# Fitting a helical minibinder to a Tex-like domain

A lone tryptophan sits on a helix of this bacterial target, a Tex-like protein N-terminal domain-containing protein. Leucines and an isoleucine run alongside it, with charged residues at the edges of the site.

The target sequence: MTHATQIAHLLKVKETQVTAVIELLDHGNTIPFISRYRKEATGSLDEEQIRQIEEQLNKLRALDERRSTILESIASQEKLTPELKKAINAASTLTELEDLYLPYKPKRRTRAMIARERGLEPLAEFIWAVGEQANGRSNCRPLYK

The starting design, a 73-residue minibinder: SSNFRRRRRRFRRKMRKLIKEFEEDDDDGDSFEKRQALKKKLQKAKRAYEREVGKEMELEEQREKRRKKKKKQ

Co-folded model of the target and the binder:
Amino acid sequence: MTHATQIAHLLKVKETQVTAVIELLDHGNTIPFISRYRKEATGSLDEEQIRQIEEQLNKLRALDERRSTILESIASQEKLTPELKKAINAASTLTELEDLYLPYKPKRRTRAMIARERGLEPLAEFIWAVGEQANGRSNCRPLYK
Amino acid sequence: SSNFRRRRRRFRRKMRKLIKEFEEDDDDGDSFEKRQALKKKLQKAKRAYEREVGKEMELEEQREKRRKKKKKQ
Repeated sequence: MTHATQIAHLLKVKETQVTAVIELLDHGNTIPFISRYRKEATGSLDEEQIRQIEEQLNKLRALDERRSTILESIASQEKLTPELKKAINAASTLTELEDLYLPYKPKRRTRAMIARERGLEPLAEFIWAVGEQANGRSNCRPLYK
Repeated sequence: SSNFRRRRRRFRRKMRKLIKEFEEDDDDGDSFEKRQALKKKLQKAKRAYEREVGKEMELEEQREKRRKKKKKQ
């Protein structure tokens, strides 16, 4: 089940509306811009609906990222059994994932853990790009009058 | 325009500051909870920035409505 499908079900909106919002957010558009100037694409979702879509998307992406990290860590220790893999894949919260991972956590930081911490730059770059698309004036009016 | 560019620069500076503070933490334990706390701070900053941008877009829309009304007169 995709993130768009899960979010659409949770928020009671169409999957096509969620997909459009995700694409617009990923291209750096701000919520005020999307709600005002991309009504046709989103089926006229308001700011609060778009905000809720973003919040759920962030939660689901964080969950997927952590699940992948945990699976890789346990597999690299050669301790990933089919039963454990099934439990990790079925986890629906970060708390569930952390509880399952606790016995397998390394005592010190690994090169993989350090590399993933440095991966925060893509999150910051995404949020940063939002400012470039949110400058509304180039999208609404000519730059010169 | 210049108001949007100024707000964007301030937002970017705040984001860079938050990330730099996180990277300077030399705790060698599990960083997952710290990463989640940082993500919440970044999102809060983004929400504040979006509120400011939304207010400016509303003001610009009102200015355009007044200009169109003057042209019809």

Every structure and ranking here is a computer prediction, and none was measured in a lab.

In the starting model, the binder's first helix lay along target I127 and W128. A loop led into its second helix, which stretched from target L94 past E65 and E54 to the patch around F33. Each candidate added edits to the baseline, meaning the best design up to that point.

## The second helix along target L120 and E65

The first candidate, L38D/L42A, ranked worse than the start. These second-helix leucines had rested against target L120 and L123, respectively. Neither replacement held a steady contact, and the binder shifted. A charged aspartate and a tiny alanine were probably poor partners for that greasy stretch.

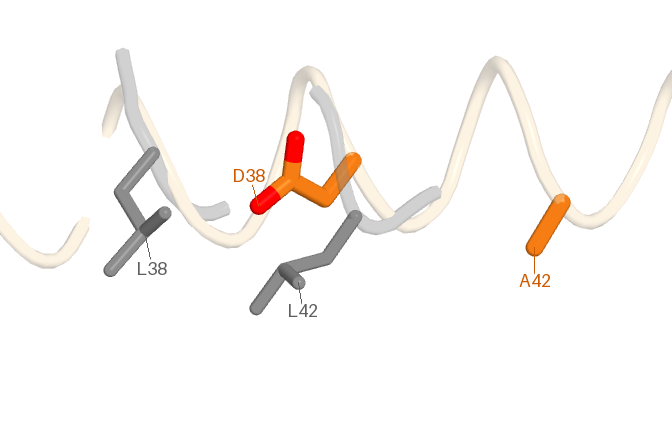
L38D and L42A with the old binder laid onto the new pose, old side chains gray and new ones orange; target residues, blue in close-ups, are too distant to appear here. Only one of the repeated predictions is pictured each time, with dashes for its possible hydrogen bonds; a bond that most other predictions lack is treated as absent in the text.

F4M/F32M ranked far worse. Binder F4 had touched target N135, while F32, at the start of the second helix, had nestled against target R66 and L94. With flexible methionines replacing both flat rings, the binder could not be placed reliably, leaving each edit's share unclear.

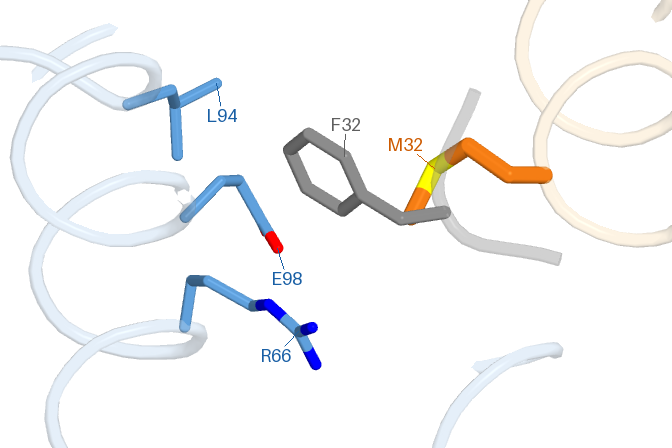
F32M beside target R66, L94 and E98.

R35K/K39R ranked better and became the baseline. Both second-helix positions kept their salt bridges to target E65. Binder K35 added a hydrogen bond to the backbone of target G119, and binder R39 lay against target L123. As the pose shifted, binder D25 gained a backbone hydrogen bond with target R118, though binder D30 lost its salt bridge to target R66. Since the swap preserved charge, the benefit likely came from shape and reach.

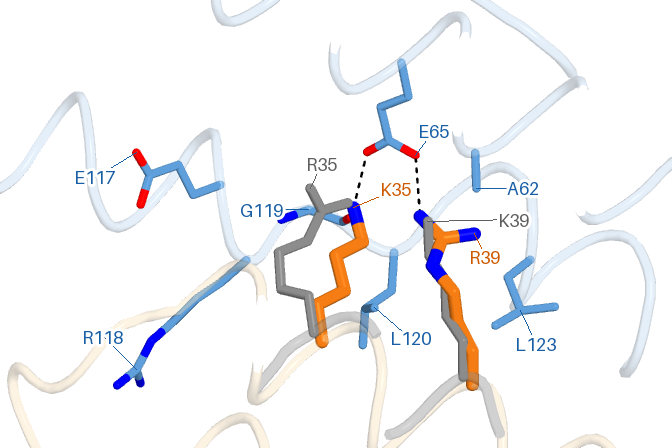
R35K and K39R among target residues including E65, G119, L120 and L123.

## The helical faces, from target L94 to F33

On this new baseline, K46R/Y49S ranked far worse. Binder K46 had formed a salt bridge with target E54, and both it and binder Y49 had leaned on target V130. No dependable pose emerged. Arginine retained the charge, so its broader head, the missing tyrosine ring or both may have been responsible.

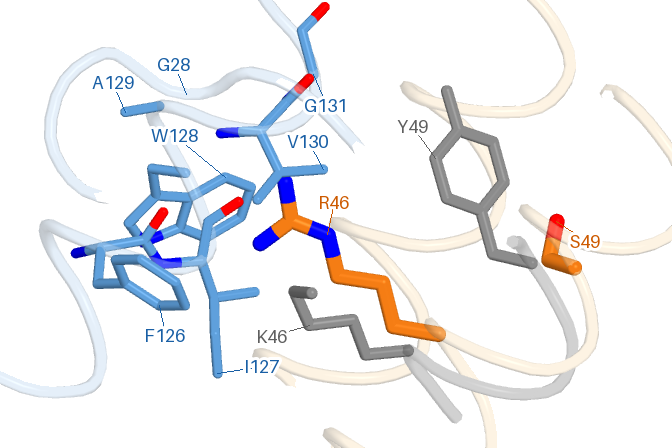
K46R and Y49S laid onto the earlier pose, near target residues including I127, V130 and G131.

The next candidate, R16G/F32Y/L42S, also ranked far worse. Binder Y32 still met target R66 and L94, but binder G16 gave up target W128, and binder S42 gave up target L123 and I127. The pose moved. Lost packing is a plausible cause, and glycine also tends to loosen a helix.

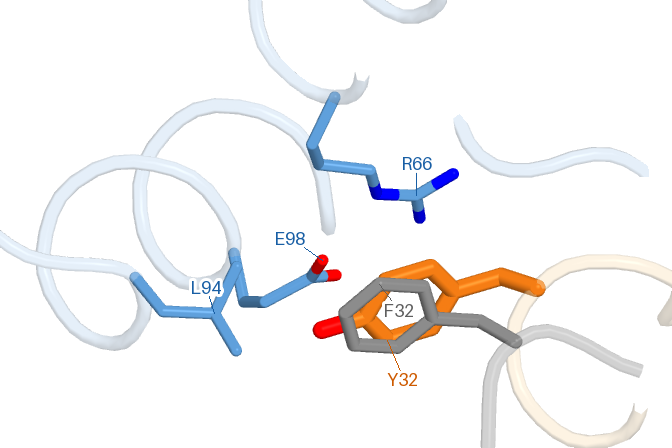
F32Y with target R66, L94 and E98.

With F22Y/M57T, the design ranked far worse. Binder F22 had sat against target R118 and L120, and binder M57 had spread across target P32, F33, R36 and Y37. Tyrosine adds a polar hydroxyl, while threonine is short and branched. Either might have spoiled the fit, but the pose was too uncertain to tell.

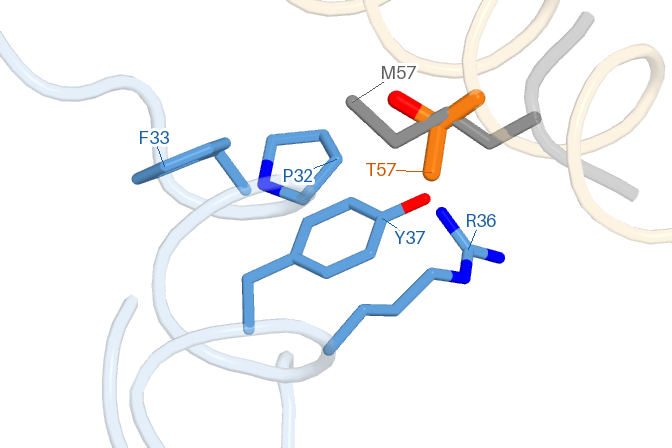
M57T facing target P32, F33, R36 and Y37.

F11L/F32E/K46F likewise ranked far worse, with no trustworthy pose. It shrank the first-helix side chain touching target V130, put an acid where a ring had met target L94, and removed the lysine paired with target E54. The effects of these changes could not be separated.

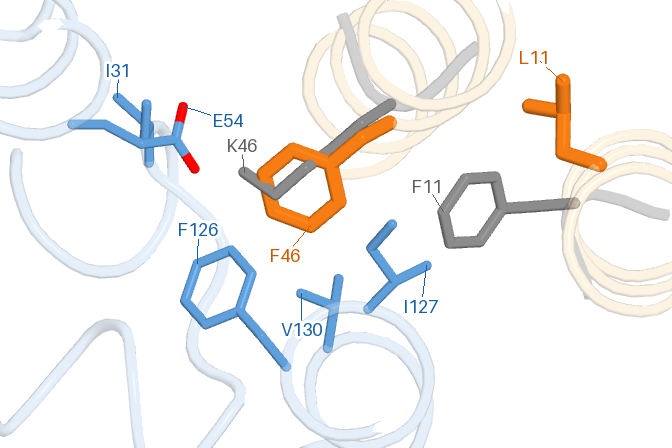
K46F and F11L laid onto the earlier pose, with target I31, E54, F126, I127 and V130.

D25N/M57F ranked about the same and was not kept. Binder F57 reached the same target residues as methionine had, suggesting that this partly aromatic patch could accommodate a ring. In the binder's loop, N25 only grazed target R118, where D25 had made a backbone hydrogen bond.

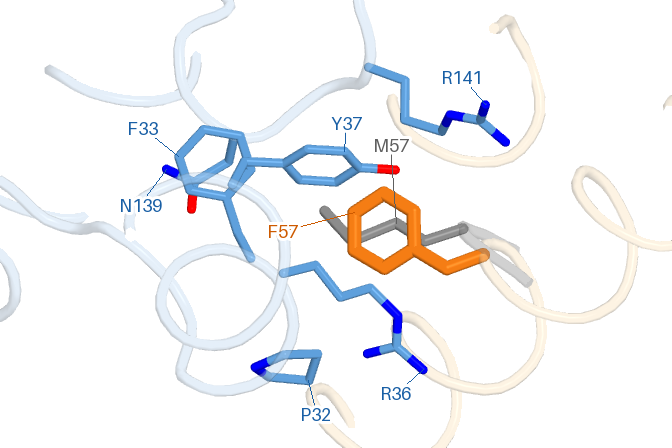
M57F amid target residues including P32, F33, R36 and Y37.

## The first helix and loop, and the surface around target E54

F11V/D27Y came out worse in the ranking. The smaller binder V11 lost target V130, and binder Y27 traded a backbone hydrogen bond with target R118 for a faint brush with target R109. The pose shifted, taking binder R8 off target G131 and binder R12 off target W128, so a looser first helix may have contributed.

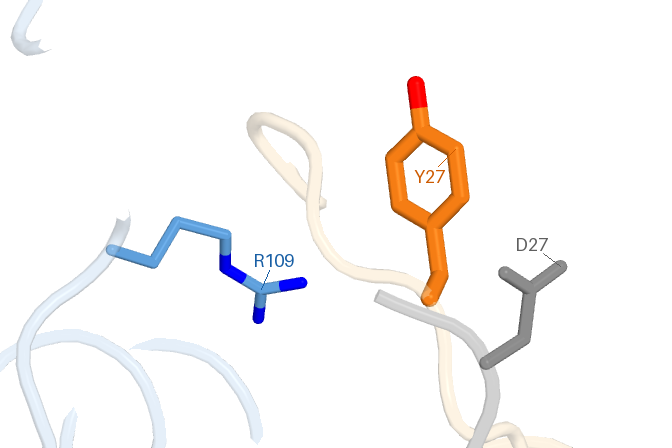
D27Y near target R109.

E23F/F32A/Q43K ranked far worse. Binder E23 had hardly reached target R118, but F32 had covered target R66 and L94, and Q43 had hydrogen-bonded to target E54. The candidate had no reliable pose. Losing the ring at binder position 32 was again a suspect, though never an isolated one.

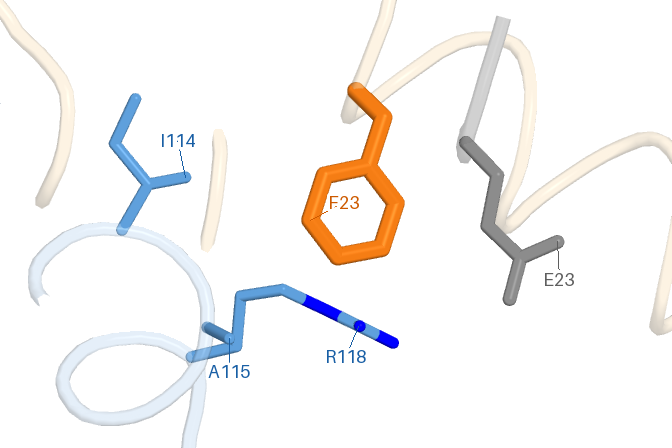
E23F beside target I114, A115 and R118.

M15K/Q43M/E50D ranked better, and all three edits were carried forward. Binder M15 had simply rested on target I127. Lysine kept that contact, hydrogen-bonded to the backbone of target I127, W128 and V130, and formed a salt bridge with target E132. A target helix ends here, and the exposed carbonyl oxygens at such an end suit a positive amine.

Binder M43 exchanged glutamine's hydrogen bond for broader packing against target E54, N58, F126 and I127. The shorter binder D50 let go of target T30 but kept the hydrogen bond to the target's I31 backbone, still close to the like charge of target E54. Binder R12 and R16 both left target W128. The gains at 15 and 43 offer a reasonable explanation, but no edit was tested alone.

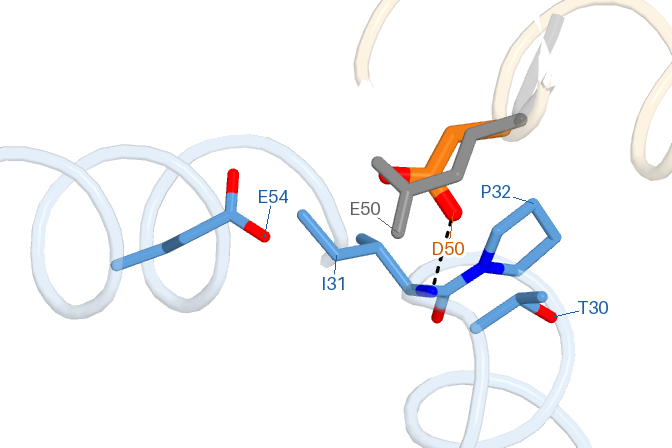
E50D with target T30, I31, P32 and E54.

## The second helix, from target E117 to T30

S31P/K55A/K72N left the ranking essentially unchanged, and the baseline stayed. Proline removed binder S31's hydrogen bond to target E117, while neither lysine had held a steady contact. The pose shifted, separating binder R8 and R12 from target G131 and binder F11 from target V130, apparently at little cost.

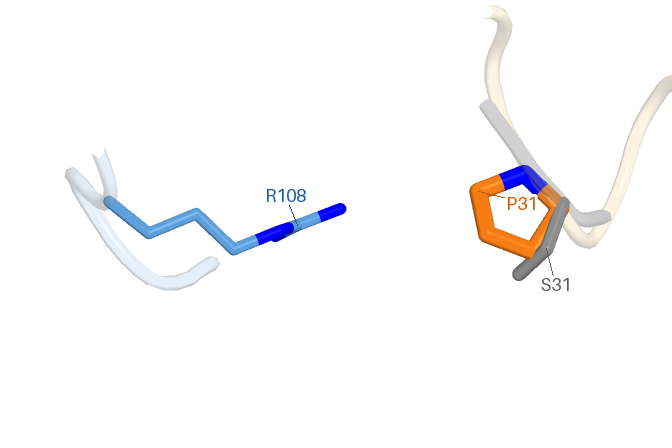
S31P near target R108, with the old binder laid onto the new pose.

F4Y/I19H/R39A ranked worse. Binder position 4 had no steady partner before or after. Binder H19 lost isoleucine's contact with target W128, and binder A39 lost both the salt bridge to target E65 and the packing against target A62 and L123. The losses at either position could account for the decline.

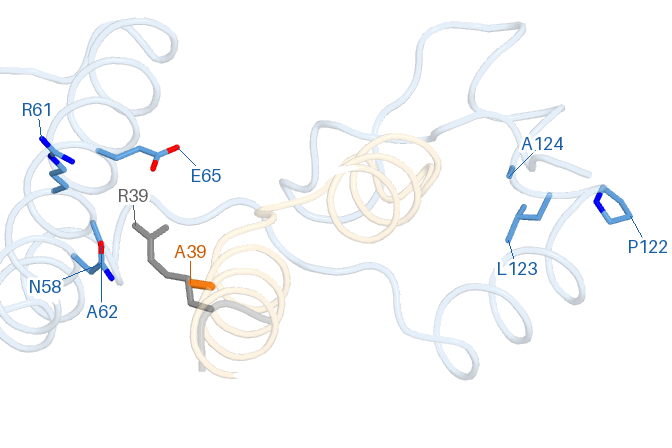
R39A among target residues including A62, E65 and L123.

The candidate carrying F4L/L38I/Y49W ranked far worse. Binder position 4 remained uninvolved, and I38 lost leucine's light touch on target L120 and L123. Binder Y49 had spanned target T30 and V130, whereas tryptophan merely skimmed T30 in a shifted pose. The larger ring may have fitted poorly, and isoleucine is also less favorable in a helix than leucine.

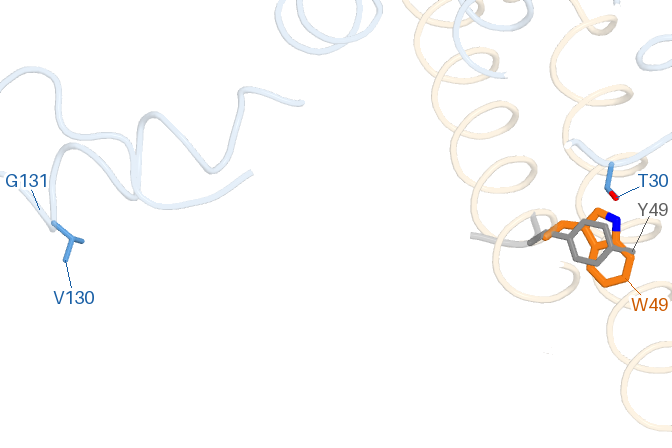
Y49W beside target T30, V130 and G131.

R39Q/K46R/D50S ranked far worse too, and the binder's placement became uncertain. The edits altered the partners of target E65, E54 and the I31 backbone all at once. Glutamine cannot form a salt bridge, and any relief from removing an acid near target E54 was evidently insufficient.

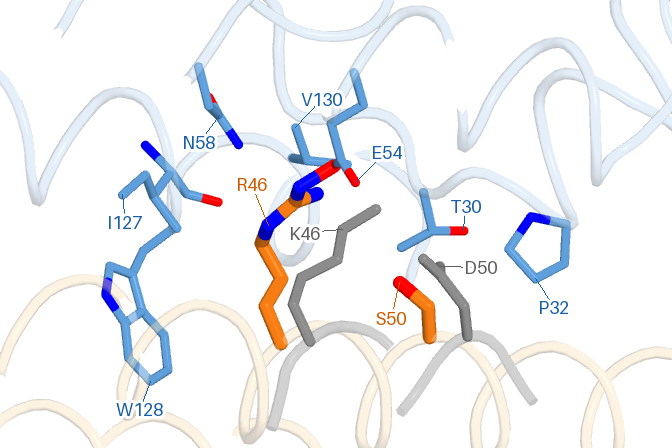
K46R and D50S with target residues including T30, P32, E54 and V130.

## The binder's loop and the far end of its second helix

G29E/S31P ranked worse. Binder E29 just reached target R109, where glycine had made no steady contact. Binder P31 touched target E117 without serine's hydrogen bond, and binder D30 now sat near that same acid. Because S31P had appeared earlier with no net cost, suspicion fell on replacing the flexible loop glycine.

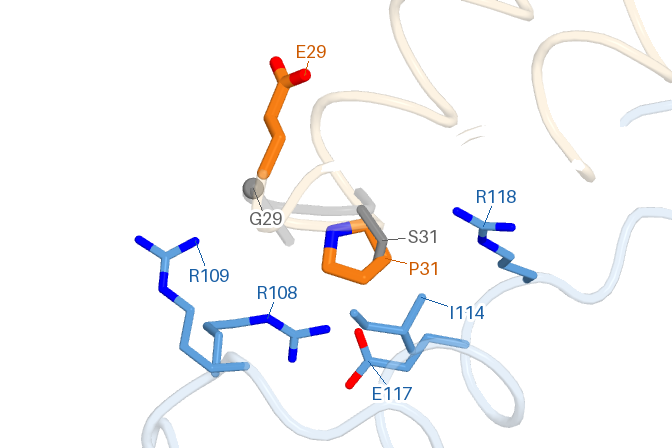
G29E and S31P near target R108, R109, I114, E117 and R118.

E60M/E61L ranked level with the baseline and was not adopted. Binder M60 gained a glancing contact with target P142, while binder L61 lost glutamate's salt bridge to target R36. That peripheral bridge seemed to matter little, as is common for charge pairs exposed to water.

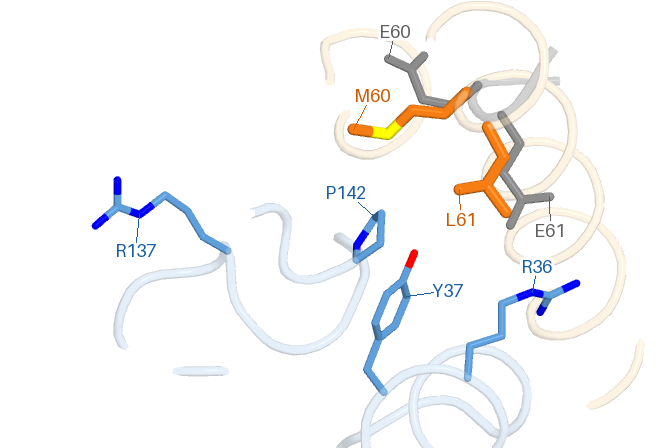
E60M and E61L with target R36, Y37, R137 and P142.

R12H/K46Y/E60W ranked far worse and yielded no convincing pose. Binder R12 and K46 had formed salt bridges with target E132 and E54, respectively, while binder E60 had lacked a steady partner. Tyrosine is neutral and histidine mostly so, which probably left those target acids less well matched.

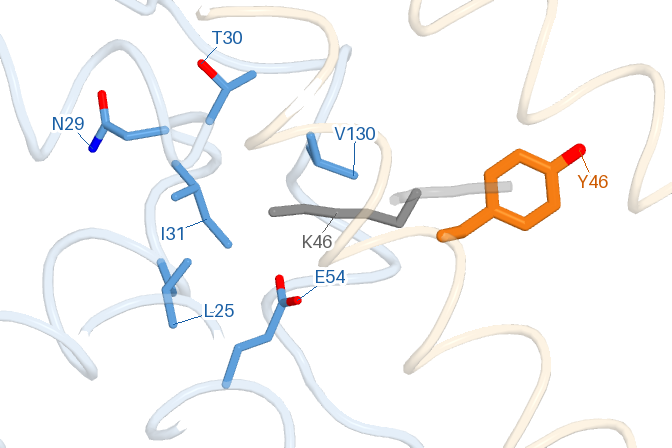
K46Y laid onto the earlier pose, among target residues including T30, I31, E54 and V130.

G29E/K55A ranked worse. Neither position held the target steadily before or after, yet binder R12 lost its salt bridge to target E132, and binder K15 lost its hydrogen bond to target I127. Local contacts did not explain this. K55A had earlier been part of a neutral candidate, so an indirect effect of G29E on the loop seemed more likely.

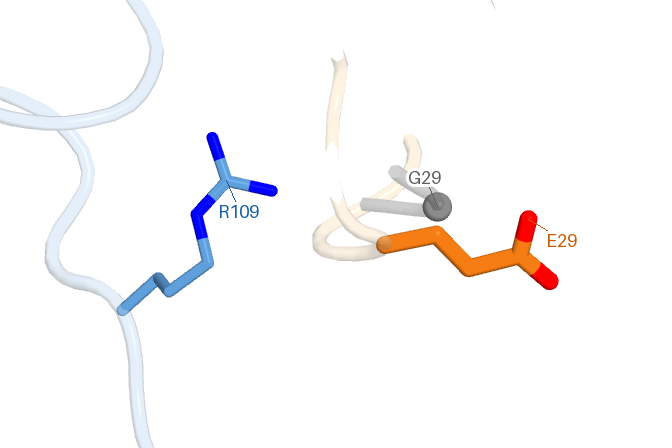
G29E near target R109.

## The whole interface

The best design combined R35K/K39R with M15K/Q43M/E50D. It ranked far better than the start, and its interface was predicted with confidence.

Its sequence: SSNFRRRRRRFRRKKRKLIKEFEEDDDDGDSFEKKQALRKKLMKAKRAYDREVGKEMELEEQREKRRKKKKKQ

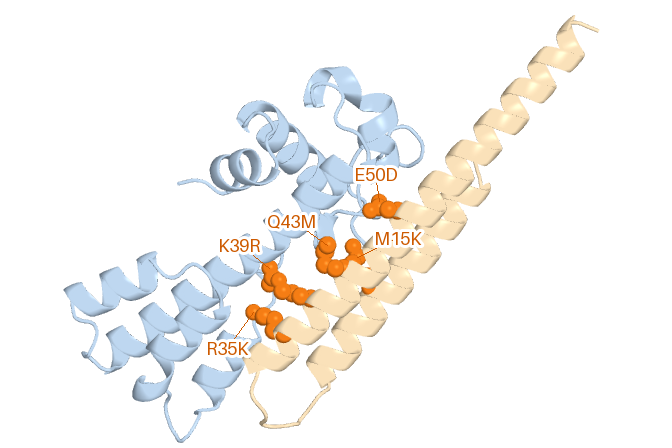
The final complex, with the target pale blue, the binder pale orange and side chains that differ from the start as orange spheres.

The predictions favor long, positive side chains facing the target's acids: binder K35 and R39 at target E65, K46 at target E54, and R12 and K15 at target E132. Binder K15, K35 and D50 also hydrogen-bond to the target's backbone in the model. Charge alone may not suffice at position 46, since every candidate replacing that lysine ranked far worse, even with arginine, although each carried other edits.

Among those charges, the predictions favor substantial nonpolar surfaces: binder F32 against target R66 and L94, F22 against target L120, L42 and M43 against target I127, and F11 and Y49 against target V130. Methionine or phenylalanine at binder position 57 suits the patch around target F33. The target's tryptophan ended up with a modest role, met by binder I19.

The predictions argue against trimming those packing residues to small or polar ones, neutralizing the central salt bridges, or putting glutamate in place of the binder's loop glycine, G29. Binder S31, K55, E60, E61 and K72 appear more forgiving. Because every candidate combined edits, these preferences remain inferences about predicted binding.